# Mutating a nanobody against a Bacillus PRD domain

The target was a PRD domain-containing protein from the Bacillus cereus group, and the starting binder was a 125-residue nanobody, numbered here sequentially along its chain.

Target sequence: MIQEKLVVLRDSNTIDESVYGYAQATISLLKNNNIIKEDDEADGFITHLAMATERQRKGEAVDPMDSLVAEQIELDPNAKQAKQQWAEIAELSPISFHENELNFLYLHIITLLSNR

Starting design: DVQLVESGGGLVQPGGSLRLSCAASGRTFRLLGMGWFRQAPGKEREFVVAITPGGKTYDAVSLEGRFTISRDNAKNTVYLQINSLRPEDTAVYYCASILSLSSPSDATPLAFDYWGQGTLVTVSS

Structure prediction before any mutation:
């Protein structure tokens, strides 16, 4: 479950307290925007967000998304809404994301929107 | 949802080789990252190797390159080739999928979304 997973990630020092807080704020924002009803609906996205935020904090390299997958994102009917939702989520972030992270974040949000 | 079914486990002698297969169901296989994990008795599940949709791989350094992942998108199948088998390789091997595989930091069970039931590999003396 995402709440237990976030505690494990924090307690193991895989993510720091600021990243933990960002993940929690993002869950709340998704619920307030009616994107999810229950925390666990966003398990995959929030896990990815926490890890991506932490690797940006640490300056770790991120490989670009495979071009085939990136093409599918641009064609997805939820792509515009996912980018709009990301803009709100990004404003909560303690760090700026490398451009290689963006398509993965969009893919997760697209998936979240498609499962509603 | 993705369903994953591993096969190919069994009893092998040290120094031998084994190829595991993972059949995936679901329409999005070609877009997913895929990985192999293992769990030895009394130990936590550990990362072995993963592969992106485009074929880039991430390997556990401690396994010294003895484990090779490949994928066949036409058959919705992922393979694990295990060479130079050692008794410490005895474990249940799990296939798993991940929506986004972009960094070595994704090589954790916590990042993977769907899991197979596992297949037992036993290496005997």
């Amino acid at each position: 479950m995402i709440q237990e997973k976030l505690v494990v990630l924090r307690d193991s020092n895989t993510i720091d307290e600021s990243v933990y807080g960002y993940a929690q704020a993002t869950i709340s924002l998704l619920k307030n925007n009616n994107i999810i009803k229950e925390d666990d609906e966003a398990d995959g996205f929030i896990t990815h967000l926490a890890m991506a935020t932490e690797r940006q904090r640490k300056g770790e390299a991120v490989d670009p998304m495979d071009s085939l997958v990136a093409e599918q994102i641009e064609l997805d009917p939820n792509a515009k809404q996912a980018k709009q939702q990301w803009a709100e989520i990004a404003e909560l972030s303690p760090i700026s994301f490398h451009e290689n992270e963006l398509n993965f974040l969009y893919l997760h949000i697209i998936t979240l929107l498609s499962n509603r | 949802d993705v369903q994953l079914v591993e096969s190919g486990g069994g009893l092998v002698q040290p120094g031998g080789s084994l190829r595991l297969s993972c059949a995936a169901s679901g329409r999005t296989f070609r877009l997913l990252g895929m990985g192999w994990f293992r769990q030895a008795p009394g130990k936590e599940r550990e990362f072995v190797v993963a592969i992106t949709p485009g074929g880039k791989t991430y390997d556990a350094v401690s396994l010294e390159g003895r484990f090779t992942i490949s994928r066949d998108n036409a058959k919705n199948t992922v393979y694990l080739q295990i060479n130079s088998l050692r008794p410490e390789d005895t474990a249940v091997y799990y296939c798993a999928s991940i929506l986004s595989l972009s960094s070595p930091s994704d090589a954790t069970p916590l990042a993977f979304d769907y899991w197979g039931q596992g297949t037992l590999v036993t290496v005997s003396s």

The nanobody sat mainly on its CDR3, which lay across helices bearing the target's K5, L9, H48, M51, R55, F104 and H108. Binder D106 formed a salt bridge with target R55. CDR2 met the target loop carrying D63 and D66, while binder L31 and P53 rested against target V69.

All structures and binding changes came from a prediction model's assessment of each variant, not from measurement. Each step was compared with the working design, the best one up to that point.

## Step 1: L99→F and L110→I

Binder L99 lay against target L107, H108 and T111. Binder L110 touched target K5 and L9, with a backbone hydrogen bond to K5. With L99→F and L110→I, the modelled interface deteriorated. I110 kept the leucine's contacts, but F99 lost target L107, so the flat ring may have fitted that helix less well.

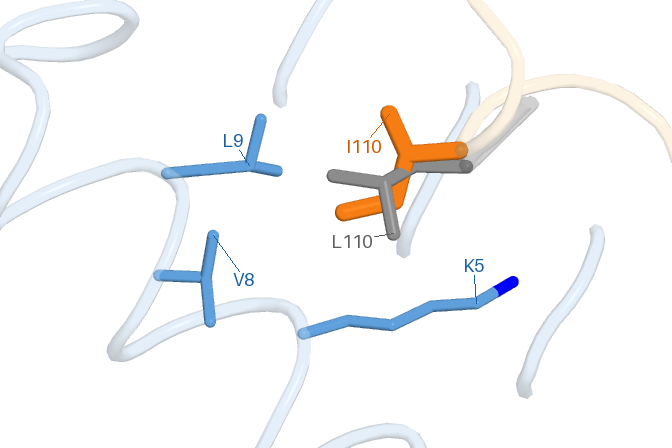
L110→I beside target K5, V8 and L9, with the old side chain gray, the new one orange and target residues blue. Each close-up shows one of several predicted models, with close polar atoms joined by dashes; the text follows the consensus of the predictions, so the two can differ.

## Step 2: S105→P and L110→K

S105→P removed a hydroxyl bonded to target R55, and L110→K replaced the leucine against target K5 and L9. Predicted affinity decreased sharply, and the nanobody could not be placed reliably. Proline may have strained the loop, or the new positive charge may have suited those neighbours poorly.

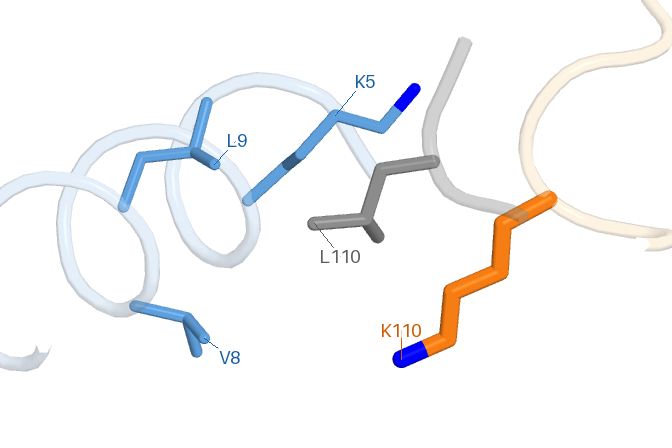
L110→K with target K5, V8 and L9.

## Step 3: S102→T and S103→T

Binder S102 hydrogen-bonded to target R55, touched F104 and paired backbone to backbone with D63. Binder S103 leaned on the same arginine. Changing both to threonine was expected to hurt. Each reached target V62, but the backbone pairing disappeared, as did the bonds from binder Y58 to target D63 and binder S105 to target R55. The added methyl groups probably nudged the loop out of alignment.

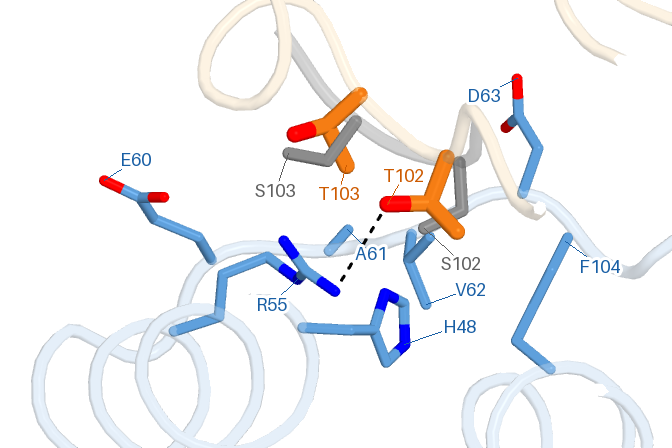
S102→T and S103→T among target R55, V62, D63 and F104.

## Step 4: L101→W and S102→Y

Aromatic rings replaced binder L101, which only grazed target F104, and S102, which bonded to target R55 and D63. The calculation strongly disfavored the pair. W101 found no stable partner, and Y102 kept only target F104. This stretch apparently had little room for so much bulk.

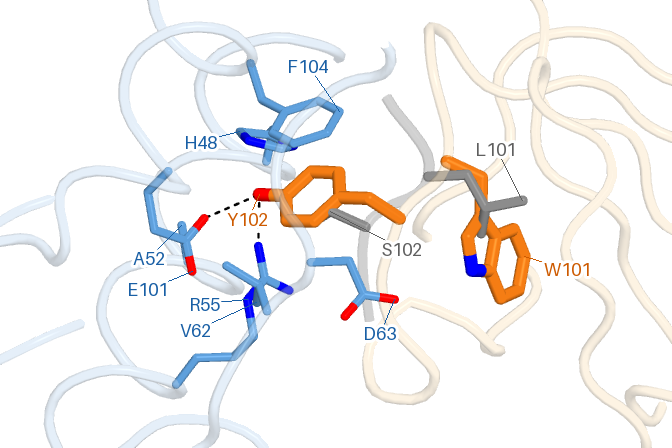
L101→W and S102→Y near target R55, D63 and F104.

## Step 5: T52→N and S103→N

Binder T52 brushed target D66, and binder S103 rested on target R55. With asparagine at both positions, the modelled interaction got much weaker. N52 made no lasting contact, while N103 stayed on the arginine and added a hydrogen bond to the backbone of target A61. These small changes did not explain so large a drop.

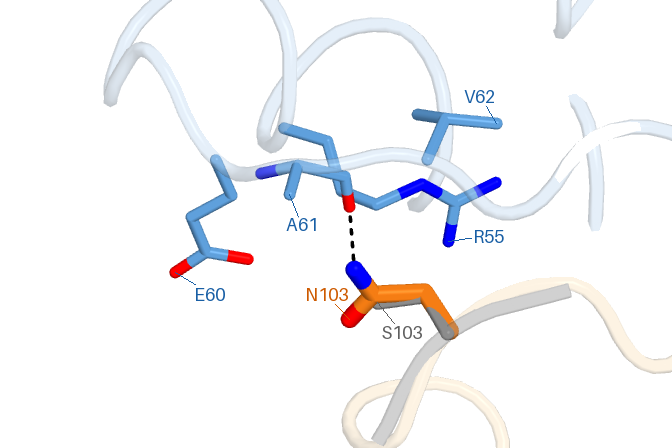
S103→N beside target R55, E60, A61 and V62.

## Step 6: L32→S, I98→P and L101→P

These mutations fell on binder residues largely clear of the target, with only L101 skimming target F104. The modelled interface deteriorated badly. P101 met target V62 and F104, but the nanobody shifted and, despite some new contacts, CDR2 lost its hold on target D66 and V69. The original residues may have supported the loops' shapes.

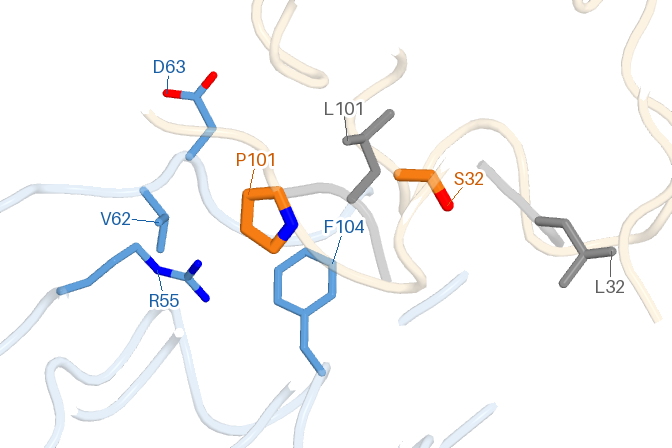
L101→P and L32→S, shown with target V62, D63 and F104.

## Step 7: P53→G, L99→F and L110→D

Binder P53 touched target V69, L99 covered the target's L107 patch, and L110 met target K5 and L9. Replacing them with glycine, phenylalanine and aspartate was expected to hurt greatly. No dependable arrangement emerged. Disturbing widely separated hydrophobic contacts together plausibly left too little to hold the nanobody.

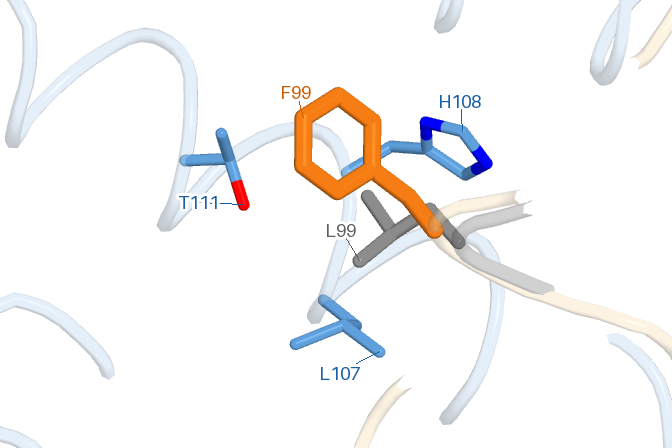
L99→F against target L107, H108 and T111.

## Step 8: S100→I, S102→R and L110→G

Binder S100 hydrogen-bonded to target H48 and H108, S102 to target R55 and D63, and L110 lay on target K5 and L9. After the changes to isoleucine, arginine and glycine, predicted affinity fell steeply and the binding position became uncertain. Possible causes were the missing hydroxyls, a positive charge near target R55 and the loss of the leucine side chain.

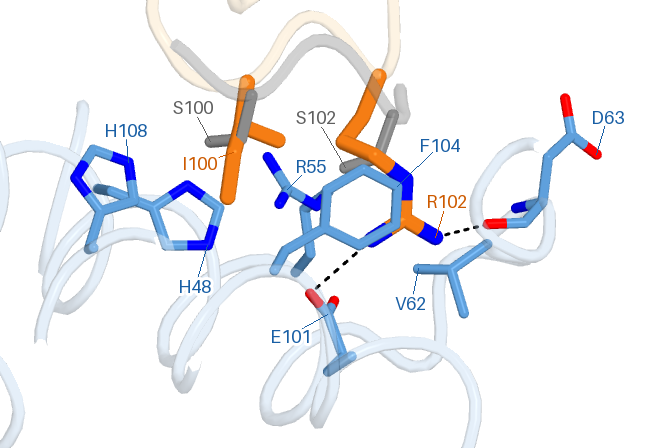
S100→I and S102→R among target H48, R55, D63, F104 and H108.

## Step 9: T52→Y, G54→H and Y58→N

In CDR2, T52 lightly touched target D66, the G54 backbone bonded to it, and Y58 bonded to target D63. Tyrosine, histidine and asparagine in their places were heavily disfavored by the calculation. The model settled on no trustworthy complex. The rings may have crowded target D66, and asparagine was probably too short to stand in for Y58.

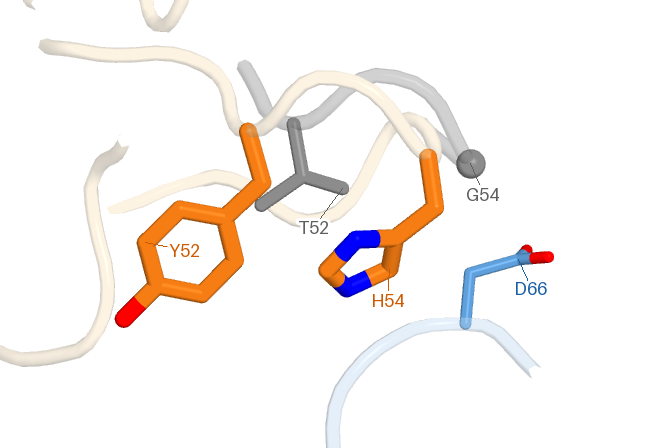
G54→H and T52→Y near target D66.

## Step 10: R30→N, S100→T and L110→I

Binder R30 was marginally in contact with target Q72. S100 bonded to target H48 and H108 beside F104, and L110 sat on target K5 and L9. With R30→N, S100→T and L110→I, the modelled interface improved, and this became the working design.

T100 preserved the histidine bonds and now also nestled against target L107 and H108. I110 added target V8, while N30 had no persistent contact. Threonine plausibly helped by adding a methyl group without giving up the hydroxyl, though its share could not be separated from the others.

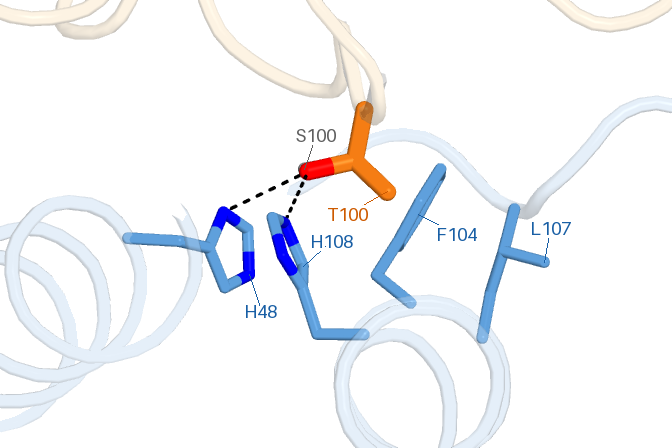
S100→T among target H48, F104, L107 and H108.

## Step 11: K56→N, L99→F and S103→K

Binder K56 lay against target D63, L99 against target L107, H108 and T111, and S103 against target R55. Substituting asparagine, phenylalanine and lysine made the modelled interaction far weaker. The placement was too uncertain to read contacts, but removing a positive charge near an aspartate and adding one near an arginine could both have contributed.

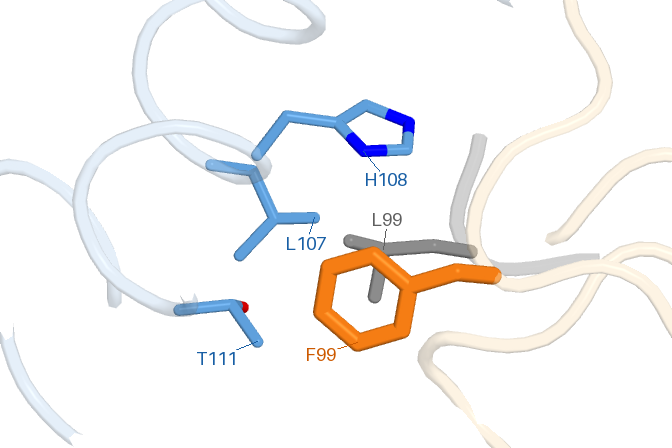
L99→F beside target L107, H108 and T111.

## Step 12: S102→G and I110→L

S102→G removed the side chain that met target R55 and F104, and I110→L restored leucine where isoleucine had touched target K5, V8 and L9. Predicted affinity increased, and both mutations were carried forward.

G102 kept only the backbone bond to target D63, and L110 gave up target V8. Lost contacts hardly explained a gain, but glycine may have let the loop pair with the target backbone under less strain. The leucine could also have contributed.

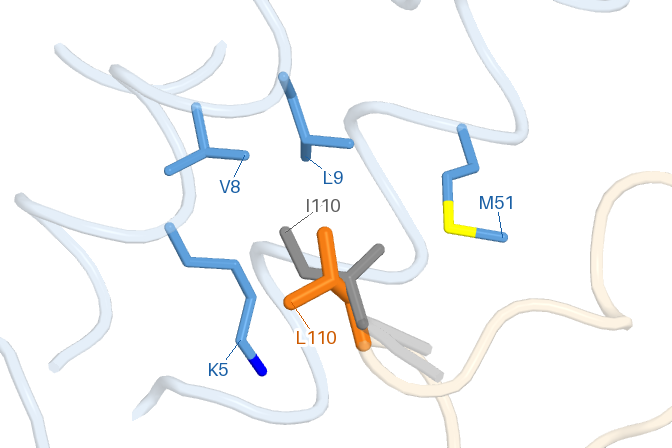
I110→L with target K5, V8, L9 and M51.

## Step 13: T100→S and G102→S

Serine returned at binder T100, which engaged target H48, F104, L107 and H108, and at G102, which bonded to the backbone of target D63. The modelled interface deteriorated markedly. S102 regained target R55 and F104, but S100 lost target L107, and binder T52 lost a hydrogen bond it had by then formed with target D66. This variant differed from the start only by R30→N, so T100 and G102 evidently mattered, at least as a pair.

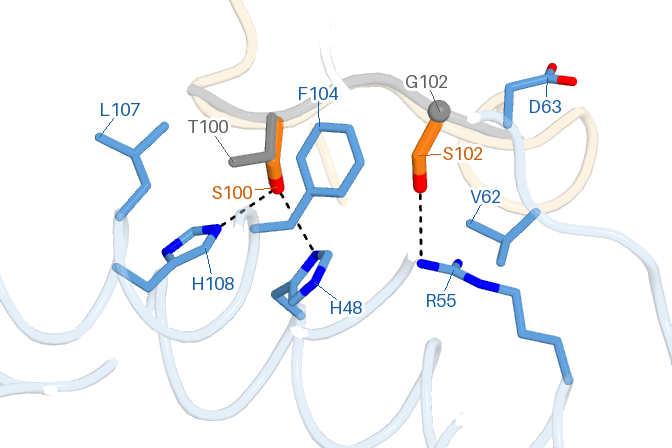
T100→S and G102→S among target H48, R55, D63, F104, L107 and H108.

## Step 14: P53→L, G54→F and D106→N

Binder P53 rested on target V69, G54 bonded to target D66, and D106 touched target M51 while forming its salt bridge with R55. Leucine, phenylalanine and asparagine there lowered predicted affinity substantially. F54 spread over target D66, L68 and V69 but lost the backbone bond, and L53 scarcely reached target V69. N106 kept just a hydrogen bond to the arginine. The new greasy surface apparently could not repay the lost polar pairings.

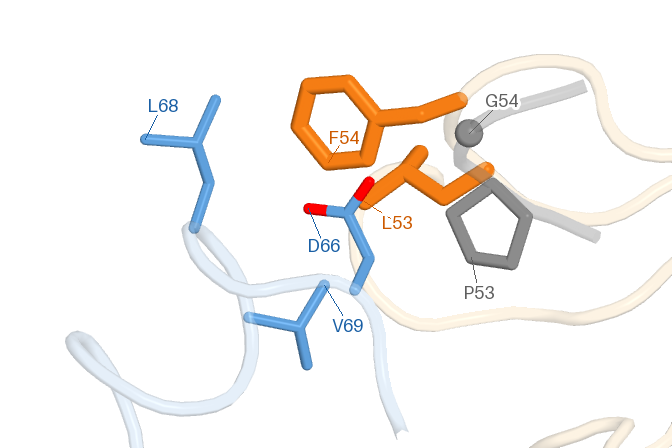
G54→F and P53→L against target D66, L68 and V69.

## Step 15: S103→Y and L110→I

S103→Y enlarged a residue that touched only target R55, and L110→I again reshaped the side chain on target K5 and L9. The calculation disfavored this by a wide margin. Y103 reached target A52, R55 and the E60–V62 loop and hydrogen-bonded to target Q56 and E101, while I110 matched the leucine's contacts. The richer interface did not explain the result, although fitting the ring may have carried a hidden cost in strain or buried polar groups.

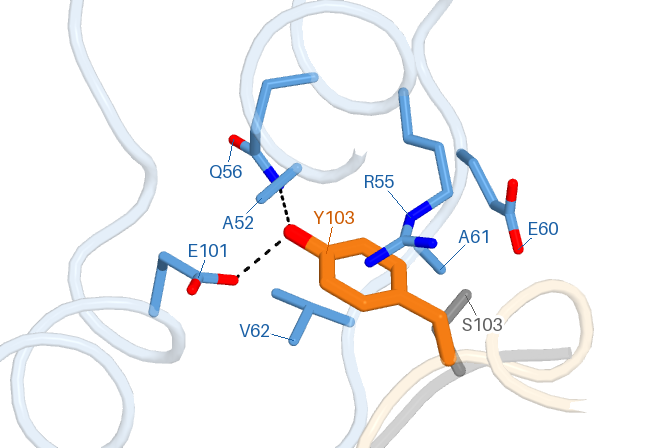
S103→Y among target A52, R55, Q56, E60, V62 and E101.

## The final design and what the target wants

The best design came from step 12 and carried R30→N, S100→T and S102→G. Its interface was predicted with confidence and was computed to be far better than the starting one.

Final design: DVQLVESGGGLVQPGGSLRLSCAASGRTFNLLGMGWFRQAPGKEREFVVAITPGGKTYDAVSLEGRFTISRDNAKNTVYLQINSLRPEDTAVYYCASILTLGSPSDATPLAFDYWGQGTLVTVSS

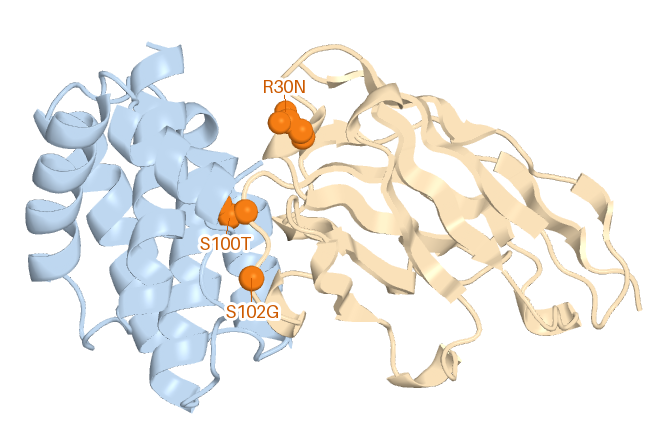
The whole final complex, with the target pale blue, the binder pale orange and side chains that differ from the start as orange spheres.

The predictions favored a compact CDR3 with threonine at binder 100, offering a hydroxyl to target H48 and H108 and a methyl near L107, together with glycine at 102 pairing with the backbone of target D63. Aliphatic side chains suited the flanks: leucine at binder 99 on target L107, H108 and T111, and leucine or perhaps isoleucine at 110 on target K5 and L9.

The favored designs surrounded target R55 with binder S103, S105 and an acidic D106. They met target D63 with binder K56 and Y58, target D66 with T52 and G54, and target V69 with L31 and P53.

Variants with bulkier residues at binder 52–54 or 101–103, phenylalanine at 99, a charge or glycine at 110, or new CDR3 prolines were all disfavored, though always alongside other mutations. Overall, the predictions rewarded small adjustments that preserved the polar pairings more than large side chains that added contacts.